# Antibody Fv design against a LysR family transcriptional regulator

Target, a LysR family transcriptional regulator from Dehalococcoidia (possibly one domain): MESRKKKTGKVVKAGAEKRSRVKYRAQGKVWMEKEGEVYMGWGRVELLERIGIYGSIAAAARSMNMSYRNAWLEVDEMNRLAPTPLVEKETGGVGGGNARLTAEGQGIIEEYNELTRKFHEFLKRFA

Starting Fv, numbered sequentially along each chain: VH: EVQLQQSGAELVKPGASVKLSCTASGFHLLFQAVHWVKQRPEQGLEWIGRIYPYSGKTRYDPKFQGKATITADTSSNSAYLQVSSLTSEDTAVYYCAREVQRETLEIYWGQGTSVTVSS VL: DIQMTQTTSSLSASLGDRVTISCRASQDVGASLNWYQQKPDGTVKLLIYYADDLQSGVPSRFSGSGSGTDYSLTISNLEQEDVATYFCQQGHSSLWTFGGGTKLEIK

Modelled complex:
């Protein structure tokens, strides 16, 4: 039963480590899809957070070194795939008028973060 | 640099309330959990509860329900802990810590606020 | 309601030593187990998350191991700056719970 006693809180001589095995770690990424299309992942959740912080798509894009055009297209795609829009434009103007997160936009950020936590617990079981 | 700055030391009388603050710089608390932890002199760490600042949703350890109230103000990038009906058992250092779960888990602690309850 | 137990409350070791601090959970915590260092001045920082992942900026002489209910923190090549109290904490449930701490001193 006790093939090797680990003395909790006691010093262990370093010479024993020559028998240790290389430790491998499982890694991965997780994202959400709707009917085969990518809906939410790390990059999109960050864009949503920046929109919530800065109140504009243009400012959010600048904070991420992302073009305004790409950020706008990402928001449009997310809104199309969501059950209700994630981002509302206050003025609707071209060039990055005001924007804010909806309740659905706030909720999906929290859901994605929780999914990521569960995913990391799963990865630990594999290692 | 990312930092959590906590309010200064408090000397308060039994029966009073105290409100402690935790302000972030270098990042926003908007979608991050903010935790509060109590440490009485020469004792271990006790989790009080946490808040998600944007939604205002809270969770508390049952022993602190009715005793502690956690709030947040996203416009000032701050979270708060109020401790009511103070007794000598509330003499402690109170820490805030922010938690972000992405590809990695990040937990950063404030410097702590000392509260002394004395008559 | 998950209880965390660190049976060793204090530990003395010499510079350069390898020390191991144990933590036991009352139930399986799925490797959602973190280790914190509290310096004598009260400063607290995360060392290890998810049982064995090293936080950015933490020296590689710190390592974590364990699964299920039994976890440990190992410090190799002990340095004077490692004088601190070490706490384990479970994050598996929506409620955090901490171990009682293990105070490490240099003799």
């Amino acid at each position: 039963m006790e093939s090797r006693k680990k003395k909790t809180g006691k010093v262990v001589k370093a010479g024993a480590e020559k028998r240790s095995r290389v430790k491998y770690r499982a890694q991965g990424k997780v994202w959400m899809e709707k009917e085969g299309e990518v809906y939410m992942g790390w990059g999109r959740v960050e864009l949503l957070e920046r929109i919530g912080i800065y109140g504009s798509i243009a400012a959010a894009a600048r904070s991420m070194n992302m073009s305004y055009r790409n950020a706008w297209l990402e928001v449009d795609e997310m809104n199309r795939l969501a059950p209700t829009p994630l981002v509302e434009k206050e003025t609707g103007g071209v060039g990055g008028g005001n924007a804010r997160l909806t309740a659905e936009g706030q909720g999906i950020i929290e859901e994605y973060n929780e999914l990521t936590r569960k995913f990391h617990e799963f990865l630990k079981r594999f290692a | 640099e990312v930092q959590l700055q906590q309010s200064g030391a408090e000397l308060v009388k039994p029966g009073a309330s105290v409100k402690l603050s935790c302000t972030a710089s270098g990042f926003h608390l908007l979608f991050q959990a903010v935790h509060w932890v109590k440490q009485r002199p020469e004792q271990g760490l006790e989790w009080i509860g946490r808040i998600y600042p944007y939604s205002g949703k809270t969770r508390y350890d049952p022993k602190f329900q009715g005793k502690a109230t956690i709030t947040a103000d996203t416009s000032s990038n701050s979270a708060y802990l109020q401790v009511s009906s103070l007794t000598s058992e509330d003499t402690a250092v109170y820490y805030c810590a922010r938690e972000v779960q992405r590809e990695t888990l990040e937990i950063y602690w404030g410097q702590g606020t000392s509260v002394t309850v004395s008559s | 309601d998950i209880q965390m137990t660190q049976t060793t409350s204090s530990l003395s070791a010499s510079l350069g030593d390898r020390v191991t601090i144990s933590c036991r959970a009352s139930q399986d915590v799925g490797a959602s187990l973190n280790w914190y260092q509290q310096k004598p001045d009260g400063t607290v920082k995360l060392l290890i998350y998810y049982a064995d992942d090293l936080q950015s900026g933490v020296p590689s002489r710190f390592s974590g191991s364990g699964s299920g209910t039994d976890y440990s923190l190992t410090i190799s090549n002990l340095e004077q700056e490692d004088v601190a109290t070490y706490f384990c904490q479970q994050g598996h449930s929506s409620l955090w719970t901490f171990g009682g701490g293990t105070k490490l001193e240099i003799k």

All structures and binding effects here are model predictions, and experiments might show otherwise.

## 1. Heavy F31N/R102Y

Heavy F31, in CDR-H1, packs against target E49, L101 and I109, while heavy R102, in CDR-H3, forms a salt bridge with target E49. Predicted binding is far weaker than for the starting Fv, which remains the parent. No reliable pose emerges. Losing the hydrophobic ring, the positive charge or both could be responsible.

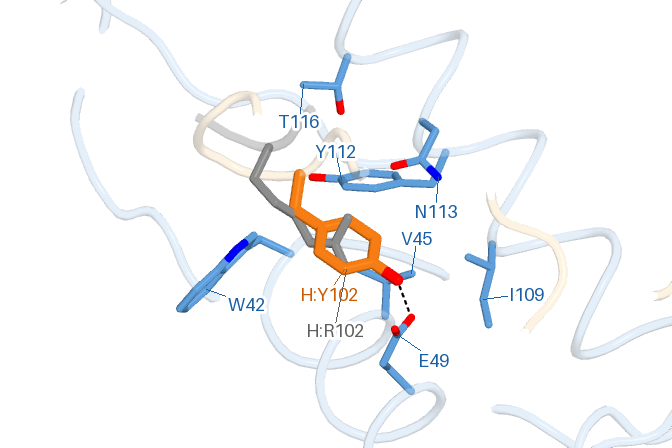
Heavy R102Y near target E49, I109 and N113, with the old side chain gray, the new one orange and target residues blue. Throughout, dashed lines are the polar contacts of just the one model drawn; the description keeps to bonds found in a majority of the models.

## 2. Heavy Q101I

Heavy Q101, in CDR-H3, lies against target T116 and R117. The design scores below the parent and is dropped. Its placement is uncertain, though a branched, nonpolar side chain may suit these polar neighbors less well than a flexible amide.

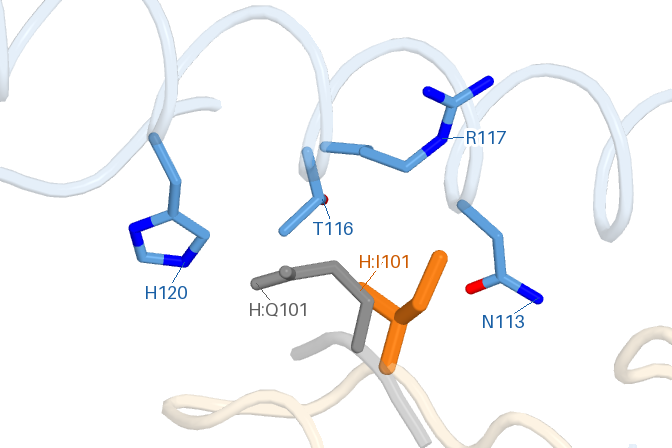
Heavy Q101I with target N113, T116, R117 and H120.

## 3. Heavy R102A/light Y50T

Heavy R102 pairs with target E49. Light Y50, in CDR-L2, rests on target H120 and K124 and hydrogen-bonds to K124 through its backbone. Predicted binding is much weaker, so the parent stays. The model finds no convincing pose, and the loss of the charge cannot be separated from the change at light 50.

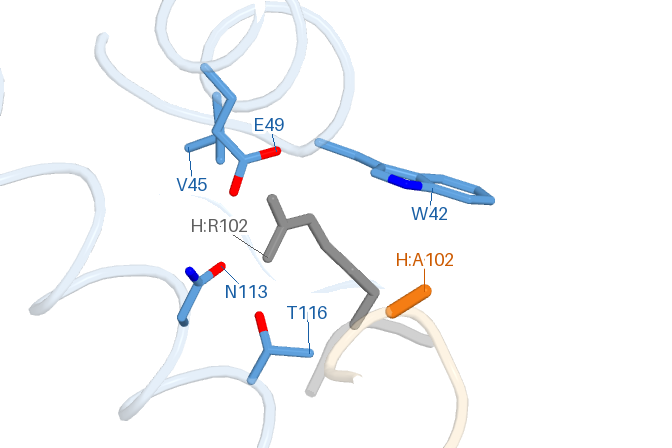
Heavy R102A with target W42, V45 and E49.

## 4. Heavy F31G/light G91F

Heavy F31 covers target E49, L101 and I109, whereas light G91, in CDR-L3, only grazes target R117. This design scores above the parent and replaces it.

Heavy G31 makes a backbone hydrogen bond to target N113. Its neighbor, heavy L30, leaves target I53 and takes over the patch that F31 covered. Light F91 packs against target R117 and adds a backbone hydrogen bond to it. The leucine probably compensates for the missing ring while the new phenylalanine extends the interface, but neither edit can be credited alone.

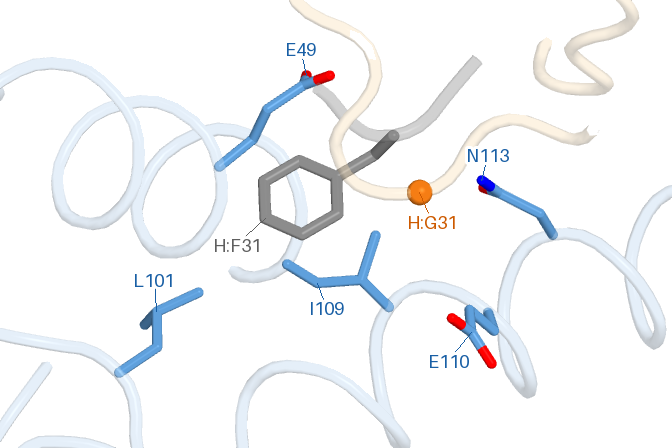
Heavy F31G with target E49, L101, I109 and N113.

## 5. Heavy R102M/light F91W

Heavy R102 supplies the salt bridge to target E49, and light F91 contacts target R117 through packing and a backbone hydrogen bond. The pair scores far below the parent and is discarded. No dependable pose is found. Methionine is long but uncharged, and tryptophan may be too bulky, so either could contribute.

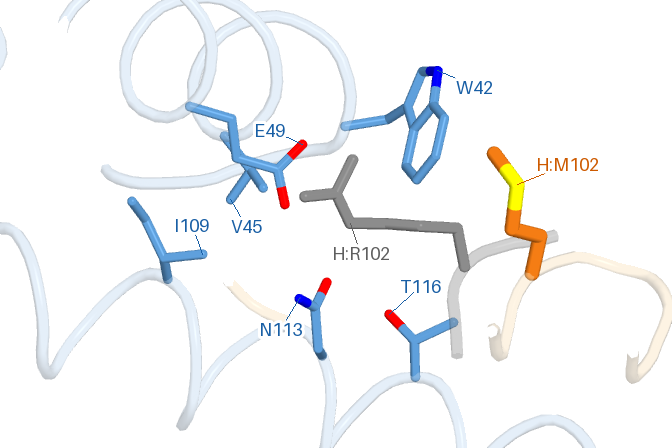
Heavy R102M with target V45, E49 and I109.

## 6. Light S32T

Light S32, in CDR-L1, hydrogen-bonds to target E121. Predicted binding is weaker, and serine is kept.

Threonine touches E121 without the hydrogen bond. Light Y50 and F91 lose their hydrogen bonds to target R117, and light H92 loses its packing on E121, although heavy E99 gains a salt bridge to R117. The added methyl group may crowd a closely fitted polar network.

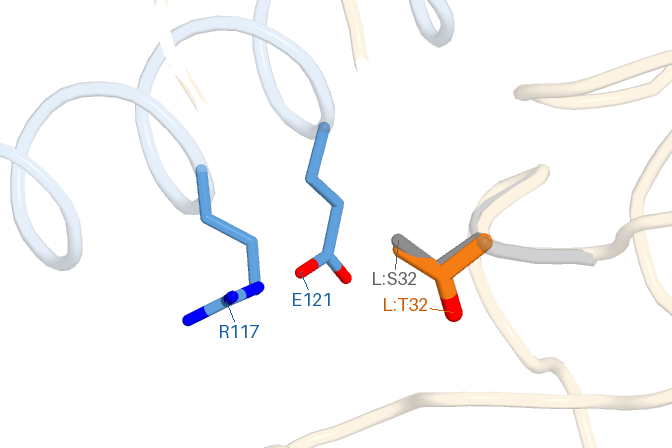
Light S32T with target R117 and E121.

## 7. Heavy Y52H/R102H

Heavy Y52, in CDR-H2, lies against target E110 and hydrogen-bonds to target E114, while heavy R102 pairs with target E49. The design falls far below the parent and is set aside.

In a shifted pose, heavy H52 keeps the E110 contact but loses the bond to E114. Heavy H102, shorter and mostly neutral, only brushes E49 and its surroundings. Heavy L30 also leaves target E49, L101 and I109. Small gains at target N113 and E121 apparently cannot offset these losses.

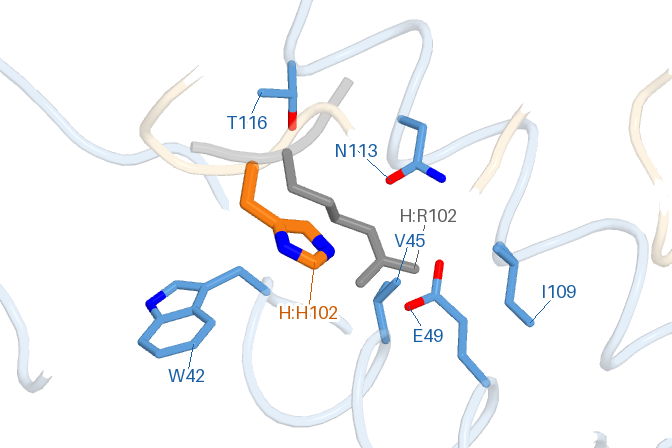
Heavy R102H with target W42, V45, E49 and N113.

## 8. Heavy R102F/light Y50S

Heavy R102 bridges to target E49. In this parent, light Y50 hydrogen-bonds to the backbone of target R117 as well as contacting target H120 and K124. Predicted binding is again much weaker, leaving the parent unchanged. The pose is too uncertain to interpret. Phenylalanine cannot balance the charge of E49, but the serine may also play a part.

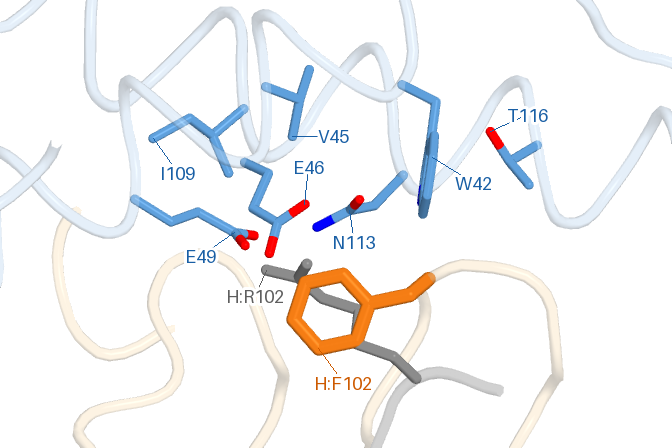
Heavy R102F with target W42, E46 and E49.

## 9. Heavy R102K

The guanidinium group of heavy R102 forms the salt bridge to target E49. With lysine, predicted binding is stronger, and this design becomes the parent.

The pose shifts, and heavy K102 retains the bridge. The contacts do not explain the gain, though the slimmer lysine may deliver the same charge with an easier fit.

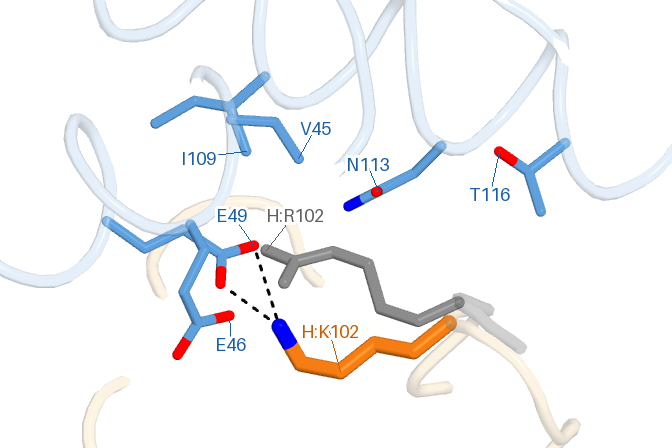
Heavy R102K with target V45, E46 and E49.

## 10. Light H92Y

Light H92, in CDR-L3, packs against target E121 and hydrogen-bonds to it. The edit scores far below the parent and is not retained.

The binder shifts, leaving light Y92 in only marginal contact with target E121 and R125. Hydrogen bonds from light S32 to E121 and from light Y50 to the target R117 backbone also disappear. The longer ring probably cannot place its hydroxyl where histidine offers a nitrogen.

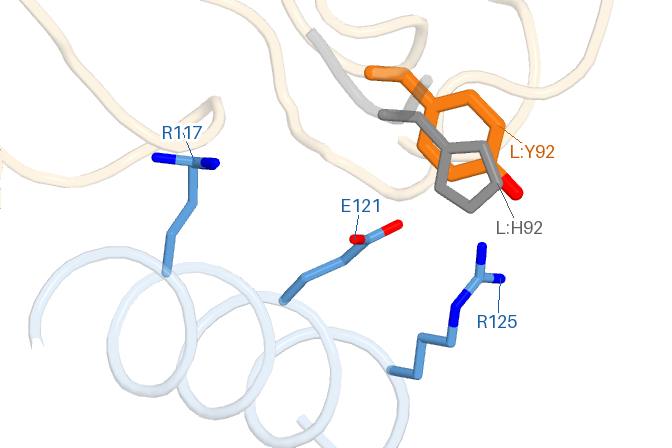
Light H92Y with target R117, E121 and R125.

## 11. Heavy Y54F

Heavy Y54, in CDR-H2, sits against target Q106. Predicted binding is far weaker, so tyrosine stays.

Phenylalanine still touches Q106 and also reaches target G52. However, the pose moves, heavy Y52 loses its hydrogen bond to target E114, and light H92 no longer packs against target E121. The tyrosine had no identified hydrogen bond, so the local contacts do not explain so large an effect.

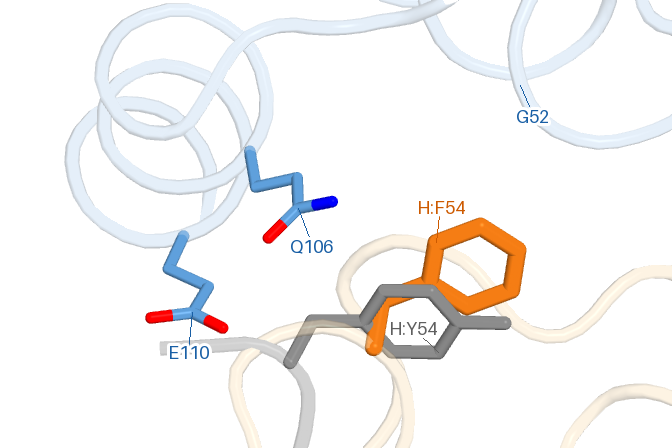
Heavy Y54F with target G52, Q106 and E110.

## 12. Heavy Y54S/K102Y

Heavy Y54 contacts target Q106, and heavy K102 holds the salt bridge to target E49. This combination scores below the parent and is dropped.

The binder repositions, bringing heavy S54 against E49. Heavy Y102 packs against target W42, E46 and E49 and hydrogen-bonds to E49. In CDR-H1, heavy L29 gains contacts with target R50 and Y54, and heavy Q32 hydrogen-bonds to E49. Meanwhile, heavy H28 leaves target I53, and heavy L30 leaves target E49 and G52. The new contacts seem to repay only part of the lost charge pair and packing.

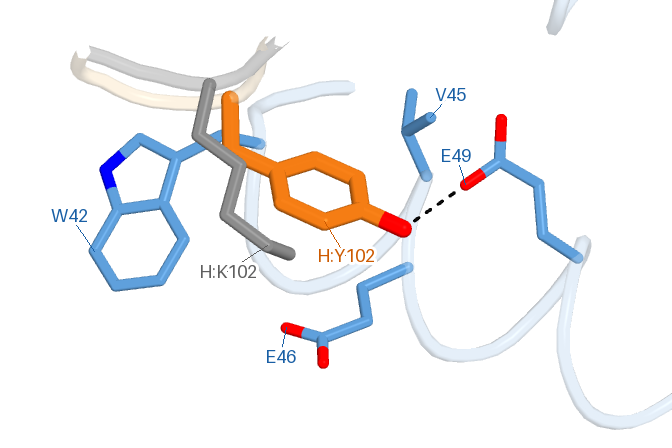
Heavy K102Y, with the old binder laid onto the new pose, near target W42, E46 and E49.

## 13. Light Y50D

Light Y50 packs against target H120 and K124, hydrogen-bonds to the target R117 backbone, and bonds to K124 through its own backbone. Predicted binding is much weaker than for the parent, which is kept.

Aspartate preserves the K124 bond and forms a salt bridge with R117. Yet the pose shifts, separating heavy Q101 from target T116, breaking the backbone hydrogen bond of heavy E103 to H120, and removing the packing of light H92 on target E121. The new charge may pull the interface out of alignment.

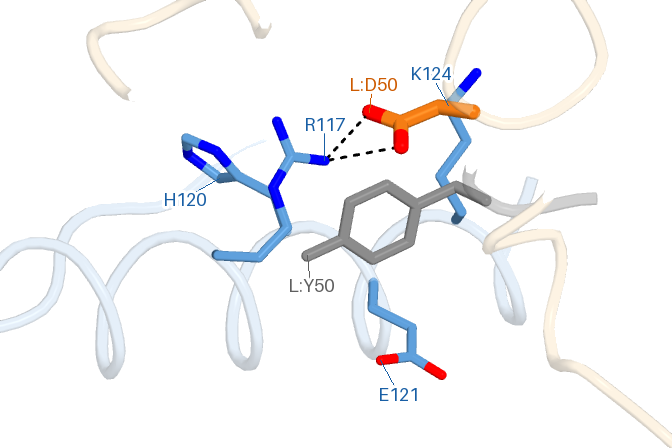
Light Y50D with target R117, H120, E121 and K124.

## 14. Light Y50A

The same tyrosine, which spans target R117, H120 and K124, is cut back to a methyl group. The design scores about level with the parent and does not replace it.

Light A50 keeps only the backbone hydrogen bond to K124, and heavy Q101 loses target T116 as the pose shifts. The ring therefore appears dispensable. This suggests that aspartate suffers from what it introduces, and that loss of the ring alone does not explain designs 3 and 8.

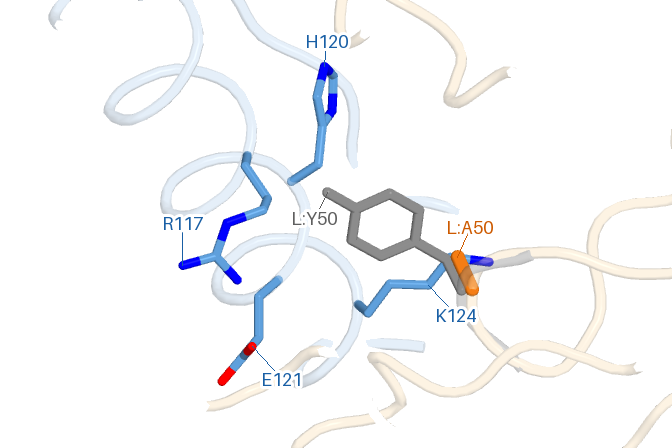
Light Y50A with target R117, H120 and K124.

## 15. Heavy H28I

Heavy H28, in CDR-H1, rests against target I53. The design scores far below the parent, and histidine remains.

Isoleucine still contacts I53, but the pose changes and heavy L30 loses target L101 and I109. A seemingly good hydrophobic match may cost more by displacing the neighboring leucine than it gains locally.

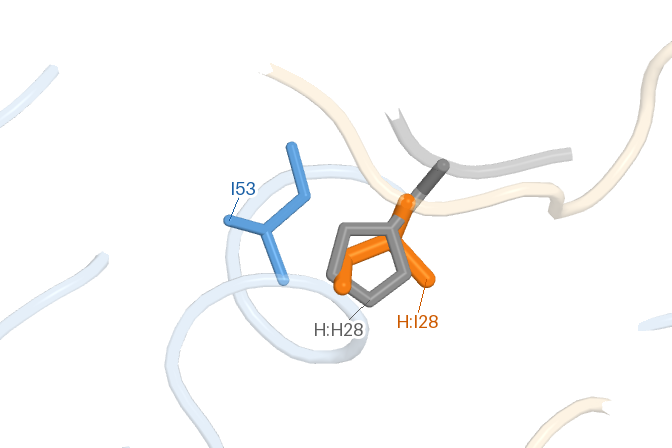
Heavy H28I with target I53.

## 16. Light G30N

Light G30, in CDR-L1, makes only faint contact with target E121, K124 and R125. Predicted binding is weaker, so the edit is not carried forward.

In a shifted pose, asparagine hydrogen-bonds to the E121 backbone and packs against E121 and R125. These added contacts do not explain the decline. The loop may prefer a backbone shape that glycine adopts more easily.

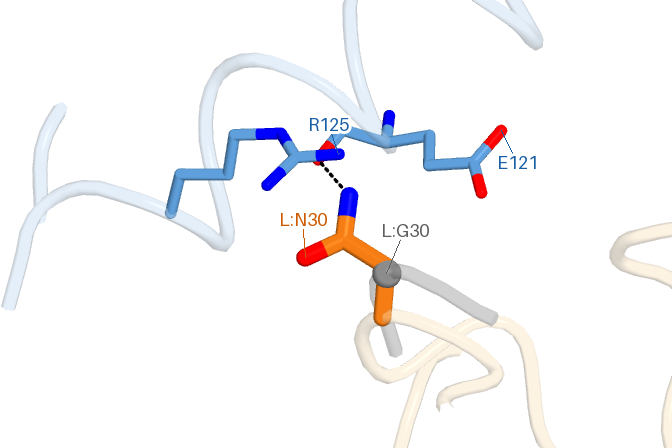
Light G30N with target E121 and R125.

## The best design and what the target wants

Design 9 is the best overall, carrying heavy F31G/R102K and light G91F. It scores far above the starting Fv, with moderate confidence in the predicted interface.

Final sequence: VH: EVQLQQSGAELVKPGASVKLSCTASGFHLLGQAVHWVKQRPEQGLEWIGRIYPYSGKTRYDPKFQGKATITADTSSNSAYLQVSSLTSEDTAVYYCAREVQKETLEIYWGQGTSVTVSS VL: DIQMTQTTSSLSASLGDRVTISCRASQDVGASLNWYQQKPDGTVKLLIYYADDLQSGVPSRFSGSGSGTDYSLTISNLEQEDVATYFCQQFHSSLWTFGGGTKLEIK

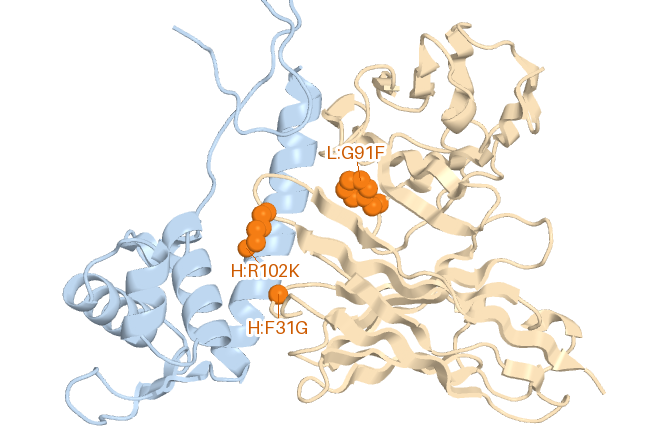
The final complex, with the target pale blue, the binder pale orange and side chains that differ from the start as orange spheres.

On the heavy chain, the predictions favor a positive charge at position 102 facing target E49, with lysine ahead of arginine. Every design lacking that charge scores lower, although each also carries a second edit. They also favor keeping heavy L30 on target L101 and I109, as seen with heavy G31 beside it and H28 on target I53. Heavy Q101 is preferred to isoleucine near target T116 and R117, and heavy Y54 to phenylalanine at target Q106. Heavy Y52 and S55 provide hydroxyl partners for target E114 and E110.

On the light chain, the predictions favor compact hydrogen-bonding side chains, S32 and H92, around target E121, and glycine at position 30. Light F91 against target R117 is favored in combination with heavy G31. Light 50 accepts tyrosine or alanine. The acidic light D52 and D53 pair with the target's basic K23, R25 and K124 cluster, and light D28 with target R125, though none of these aspartates is tested by an edit.

The changes to avoid, by these predictions, are aspartate at light 50, extra bulk around target E121, and edits that gain one contact while displacing several others.